# Side-chain replacements in a nanobody against a pentapeptide repeat protein

The starting design was a 119-residue nanobody (VHH), modelled against mostly loop residues of a pentapeptide repeat-containing protein from a Poribacteria bacterium.

Target sequence: MAERPTLEQVTEWVNFERRDELLAADMTGMVMTGAELWGGNLSGLNFRDCVFSGANLFGSDMREADLRGASLVGADLHRTNLRGAIYDDKTQLPPEFPTEDRGLIHERDLPDEEPND

Starting nanobody: EVQLVESGGGLVQPGGSLRLSCAASGFSISDYWMSWVRQAPGKGLEWVSYIDPEGDDINYADSVKGRFTISRDNSKNTLYLQMNSLRAEDTASYYCARFRLYESATKVWGQGTLVTVSS

Structure prediction before any mutation:
Amino acid sequence: MAERPTLEQVTEWVNFERRDELLAADMTGMVMTGAELWGGNLSGLNFRDCVFSGANLFGSDMREADLRGASLVGADLHRTNLRGAIYDDKTQLPPEFPTEDRGLIHERDLPDEEPND
Amino acid sequence: EVQLVESGGGLVQPGGSLRLSCAASGFSISDYWMSWVRQAPGKGLEWVSYIDPEGDDINYADSVKGRFTISRDNSKNTLYLQMNSLRAEDTASYYCARFRLYESATKVWGQGTLVTVSS
């Protein structure tokens, strides 16, 4: 059974560049409310179903992160790099969020994916 | 070689003021975003404020807005935090940090300065 970290552990790993720990952890569905993740390298990480309400993602690198099912409502996304981040119809985004301009990719638009029935 | 050294912490009464300094050496802060972060005893890190290299993009945590002012003097290679109307919940070790957008690998932390607000 993969270990599920605490919010404090994830925050520490991000702030001190412990990517081995981040890659090994099961963070899916994690409540990240209030997390201080600013300036962090979160690229390519699996955040499916996570809740980022109130989280500080300012200036962080979230390129190619998996955000399917995640909630970003109430997160600080100023200068957050979301290019290539994957979202789906369940992902909760701030009102009128400019997914195309920010470079997010809806899962149905992924290059190798065929339409689901 | 690359260092950030905070100073100006101490014991202060509620409602009082302190000015924190963060002196940088081994690099120029003019190339970096700068931040203040705090950690209350036994608690996790709490972001306080950030400021861009030019001083044009500044933001604060809601808990300190209107009471704290971040500033930088690039010619002195120093970051400041003016803290007014201090409250017991502001008691913490205060750290400065440098970072560039999108790259946590550039992040460097100071060793902290303790602010105690007695109530």

Numbering runs sequentially along each chain and follows no antibody scheme. The nanobody's Ser35, Val37, Trp47, Phe99, Lys107 and Trp109 gathered around the target's Trp38. Its Trp33, Tyr50, Phe99 and Leu101 met target Phe58, while its Asp57 formed a salt bridge with target Arg79. CDR3 also reached the target's Asn15, Glu17, Asn41 and Asn81.

All structures were predicted, and every binding outcome was computed from them rather than measured. Each design carried replacements in the nanobody and was compared with the parent sequence, meaning the best one up to that point.

## 1. Y102D and K107E

Together, these CDR3 replacements were predicted to be strongly deleterious. In the parent, Tyr102 had lain against target Arg79, Thr80 and Asn81, while Lys107 hydrogen-bonded to target Asn15 and the backbone of Trp38. The variant could not be placed reliably. Adding acids to a loop near target Glu17 and Asp61 may have caused repulsion, but neither replacement was isolated.

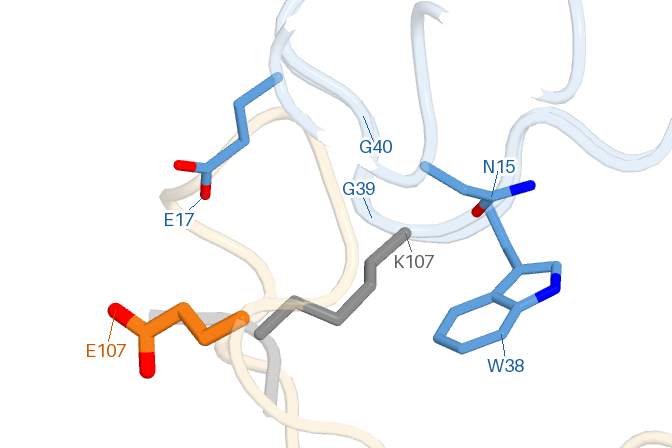
K107E overlaid on the parent's pose near target Asn15, Glu17 and Trp38, with the old side chain gray, the new one orange and the target blue. These views use one predicted model apiece and draw its polar contacts as dashes; some don't hold up in repeat predictions, and the text doesn't count them.

## 2. K107L

With K107L alone, predicted binding was sharply reduced, and the model found no dependable arrangement. Leucine could in principle cover target Trp38, but its side chain cannot donate hydrogen bonds as lysine's did. This suggested that the position needed a polar tip as well as a hydrocarbon stem.

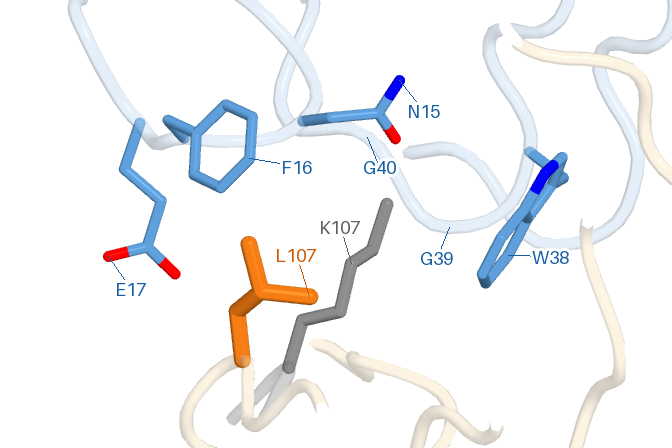
K107L superimposed on the parent's pose beside target Asn15, Glu17 and Trp38.

## 3. F99I

Predicted affinity fell with F99I in CDR3. Phe99 had touched both target Trp38 and Phe58, and a shorter, branched isoleucine probably could not span these rings as well. The variant's placement was too uncertain to confirm that.

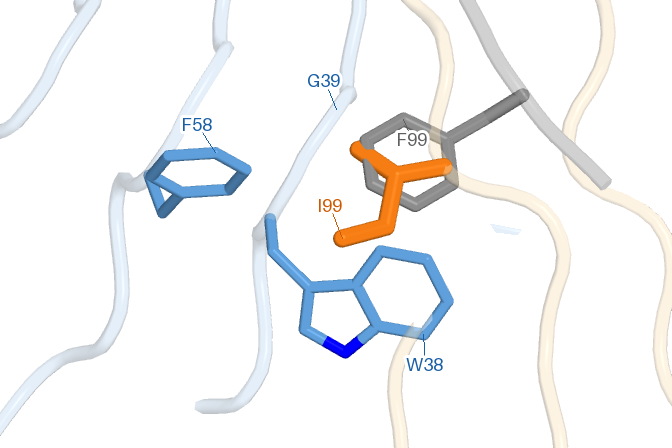
F99I with target Trp38, Gly39 and Phe58.

## 4. S35Q and Y102F

Combining S35Q in CDR1 with Y102F made the nanobody less likely to bind, by the model. Ser35 had sat against target Trp38, where glutamine might be crowded, while phenylalanine removed the hydroxyl of Tyr102. With no trustworthy pose, the cause could not be assigned to either.

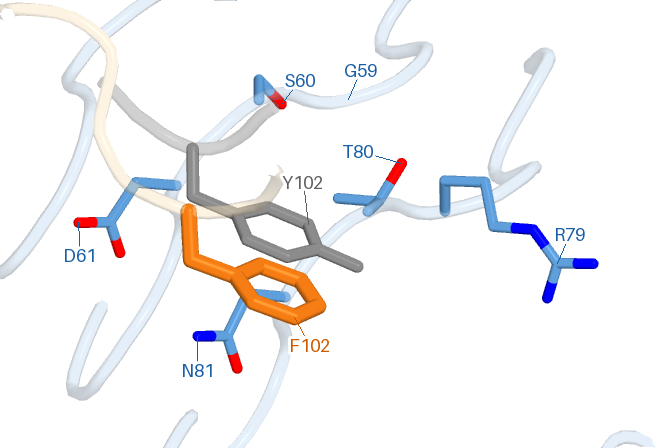
Y102F near target Gly59, Arg79, Thr80 and Asn81.

## 5. Y102D and A105K

The pairing of Y102D and A105K was predicted to be neutral, so the parent stayed. Asp102 gave up tyrosine's contacts with target Gly59, Arg79 and Thr80 but hydrogen-bonded to Asn81. Lys105 kept alanine's backbone hydrogen bond to target Glu17 and also rested against it. The effects may have cancelled, though aspartate's tolerance here pointed toward K107E as the larger problem in design 1.

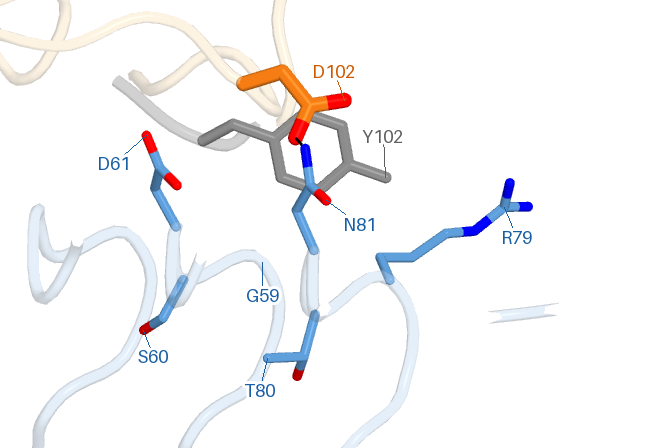
Y102D alongside target Gly59, Arg79, Thr80 and Asn81.

## 6. W33Q and S104G

Predicted binding was reduced by W33Q in CDR1 together with S104G in CDR3. Trp33 had covered target Phe58 and Arg79, and Ser104 had hydrogen-bonded to the backbone of target Asn41. No convincing complex emerged. Losing the aromatic surface or loosening the loop with glycine could each have contributed.

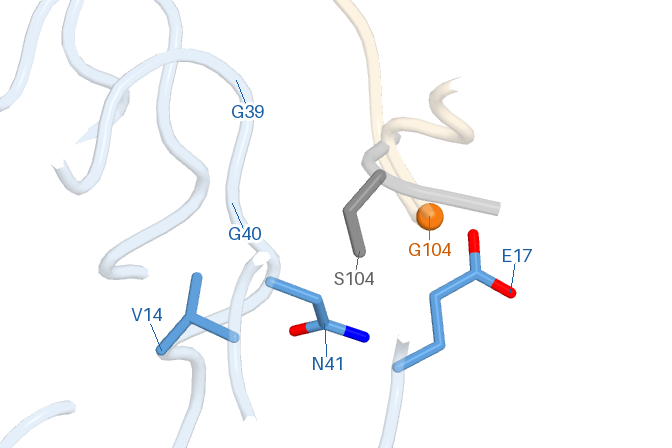
S104G laid onto the parent's pose near target Glu17, Gly40 and Asn41.

## 7. D57N

D57N in CDR2 left predicted binding essentially unchanged and was not kept. The salt bridge to target Arg79 gave way to a glancing contact. Elsewhere, the nanobody's Phe99 gained target Gly39 and its Leu101 lost Phe58. The bridge apparently contributed little overall, as can happen when water competes for charged groups.

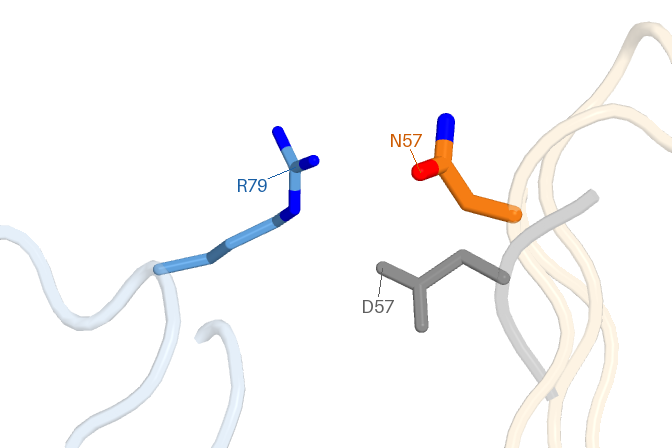
D57N and target Arg79.

## 8. L101V

Predicted affinity rose sharply with L101V in CDR3, which became the parent sequence. Valine kept leucine's contacts with target Phe58 and Arg79 and added Gly59. Framework Trp109 also gained a hydrogen bond to the backbone of target Asn15. The shorter side chain may have let the loop settle more snugly.

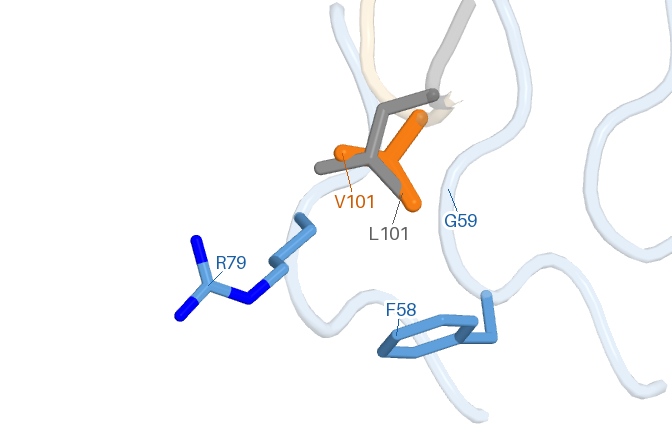
L101V with target Phe58, Gly59 and Arg79.

## 9. Y102S

The model treated Y102S as neutral, and tyrosine was retained. Serine lost the ring's packing against target Thr80 and Asn81, but the backbone hydrogen bonds to Gly59 and Asn81 survived, and a bond to the backbone of Arg79 appeared. Position 102 therefore seemed to work largely through its main chain.

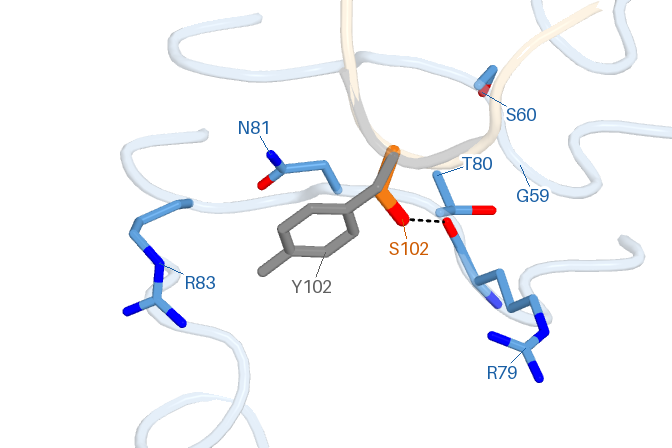
Y102S beside target Gly59, Arg79, Thr80 and Asn81.

## 10. S104Y

S104Y was predicted to be beneficial and joined L101V in the parent sequence. In the L101V parent, Ser104 had touched target Asn41 and Asp61, hydrogen-bonding to the former. Tyrosine spread across Glu17, Gly40, Asn41 and Asp61, hydrogen-bonding to Glu17 and, through its backbone, to Asp61. Framework Leu45 also reached target Phe16. A broad ring with a polar tip appeared to suit this patch.

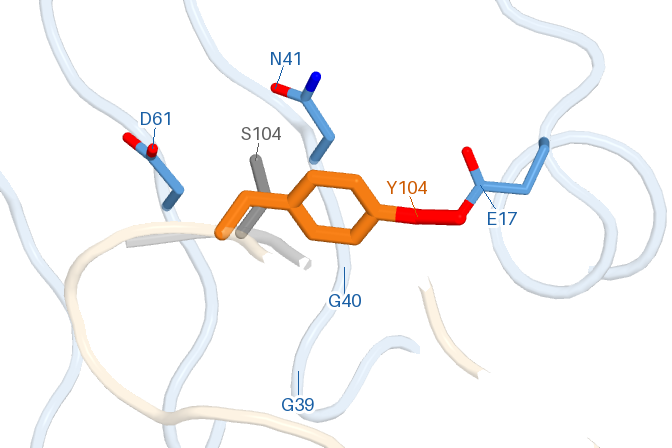
S104Y among target Glu17, Gly40, Asn41 and Asp61.

## 11. Y104K and T106R

With Y104K and T106R in CDR3, the nanobody was much less likely to bind, by the model. Lys104 kept only target Asp61 from tyrosine's footprint and brought its positive charge near target Arg63. Arg106 merely grazed target Glu17, where threonine had rested, and Leu45 lost target Phe16. Nearby acids did not rescue this basic pair, though the share of each replacement was unknown.

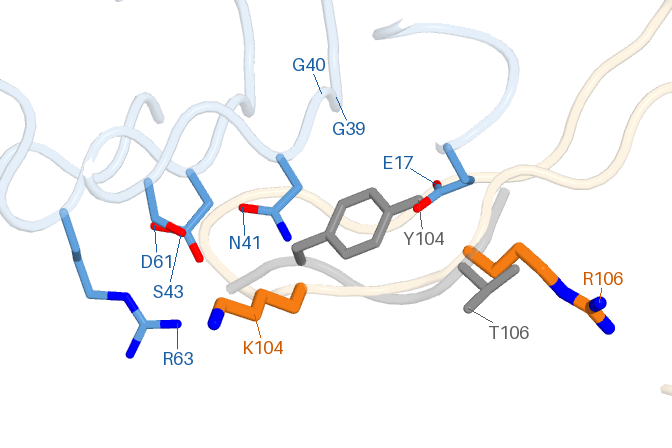
Y104K and T106R near target Glu17, Asp61 and Arg63.

## 12. Y104T

Y104T lowered predicted affinity. Threonine hydrogen-bonded to target Asp61 through both side chain and backbone, but gave up Glu17, Gly40 and Asn41. The nanobody's Leu45 again lost target Phe16. A hydroxyl on a short side chain seemed unable to substitute for tyrosine's reach.

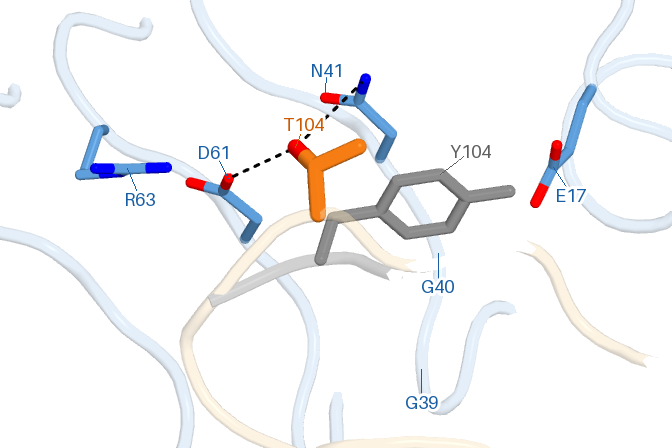
Y104T with target Glu17, Asn41 and Asp61.

## 13. F99W

For F99W, predicted binding was greatly reduced. Tryptophan kept target Trp38 and Phe58 and even added Gly39. However, the nanobody's Val101 lost target Phe58, and its Tyr104 lost the backbone hydrogen bond to target Asp61. The larger ring probably displaced its neighbors. Taken with F99I, this suggested a space closely fitted to phenylalanine.

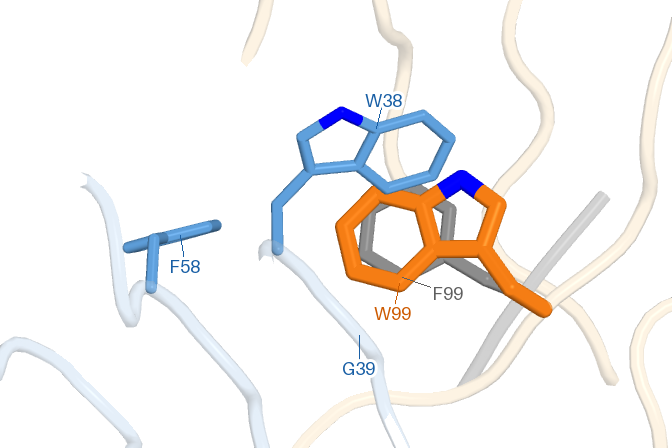
F99W against target Trp38, Gly39 and Phe58.

## 14. Y104I

The model found Y104I strongly deleterious. Isoleucine touched target Arg63 in place of tyrosine's partners, and the nanobody's Tyr102 lost its main-chain hydrogen bond with target Gly59. A branched, nonpolar side chain likely matched this polar patch poorly and disturbed the adjoining loop.

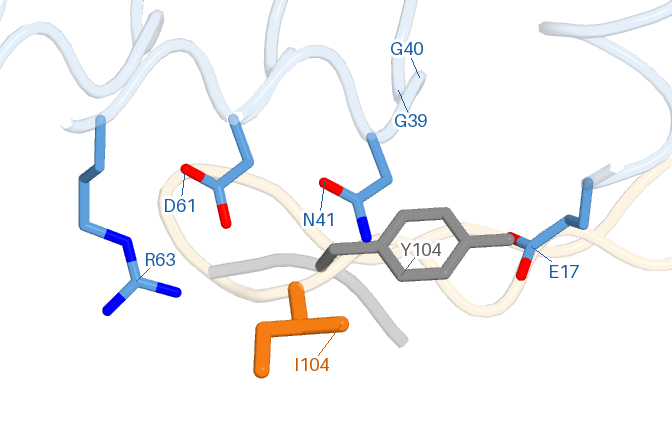
Y104I near target Glu17, Asp61 and Arg63.

## 15. D57E and R100Q

Predicted binding was improved by D57E together with R100Q in CDR3, and both entered the parent sequence. Glu57 preserved the salt bridge to target Arg79, while Gln100, like arginine, only brushed target Gly39 and Gly59. These contacts did not explain the gain. Glutamate's longer reach or the removal of a positive charge might have helped, but neither was tested alone.

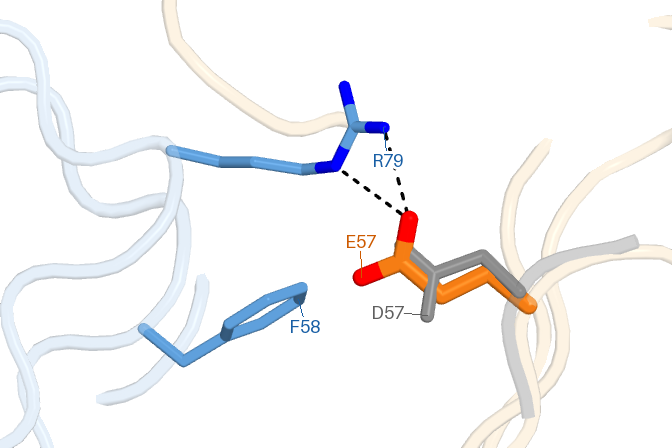
D57E with target Phe58 and Arg79.

## 16. Y104D

Y104D left the nanobody less likely to bind, by the model. Aspartate made no persistent contact with the target, whereas tyrosine had stretched from Glu17 to Asp61. It was probably too short to cover the patch, and those target acids may also have repelled it.

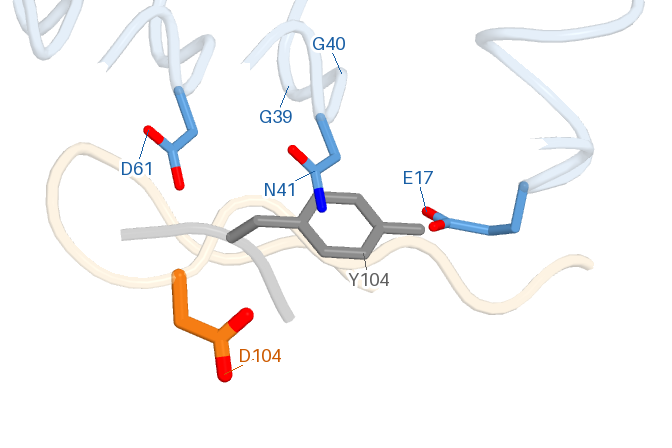
Y104D beside target Glu17, Asn41 and Asp61.

## 17. F99I and K107V

Predicted affinity fell steeply when F99I was combined with K107V. In the parent, both positions had touched target Trp38, with Phe99 also meeting Phe58 and Lys107 hydrogen-bonding to Asn15, Glu17 and Trp38. The variant's pose was unresolved. The result agreed with the separate losses from F99I and K107L, although valine itself was never isolated.

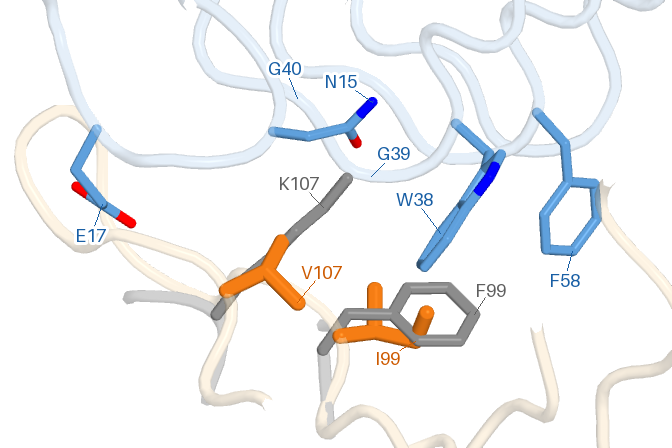
F99I and K107V overlaid on the parent's pose near target Asn15, Trp38 and Phe58.

## The final design and what the target favors

The best sequence was design 15, carrying D57E, R100Q, L101V and S104Y. Its interface was modelled with confidence, and its predicted binding was far better than that of the start.

Final nanobody: EVQLVESGGGLVQPGGSLRLSCAASGFSISDYWMSWVRQAPGKGLEWVSYIDPEGDEINYADSVKGRFTISRDNSKNTLYLQMNSLRAEDTASYYCARFQVYEYATKVWGQGTLVTVSS

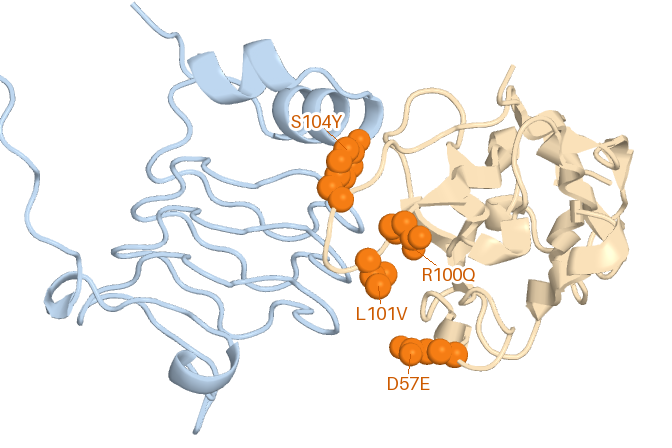
The final complex, with the target pale blue, the nanobody pale orange and the side chains that differ from the start as orange spheres.

The predictions favored close packing around the target's Trp38 and Phe58. On the nanobody, that meant phenylalanine at 99 to span both rings, compact valine at 101 against Phe58 and Gly59, and lysine at 107 to lie along Trp38 while hydrogen-bonding to Asn15. Position 104 did best with tyrosine, covering the target from Glu17 to Asp61. The nanobody's Trp33, Ser35, Val37, Trp47, Tyr50 and Trp109 completed the packing around the two rings, though none was varied alone.

Position 102 was more permissive in the model, apparently relying on backbone hydrogen bonds. Glutamate at 57 and glutamine at 100 were favored as a pair, although the salt bridge to target Arg79 had seemed dispensable in the starting design.

The predictions argued against isoleucine or tryptophan at 99, nonpolar or acidic replacements at 107, and exchanging Tyr104 for a short, aliphatic or charged residue. They favored side chains that fitted the available space while preserving CDR3's hydrogen bonds to the target.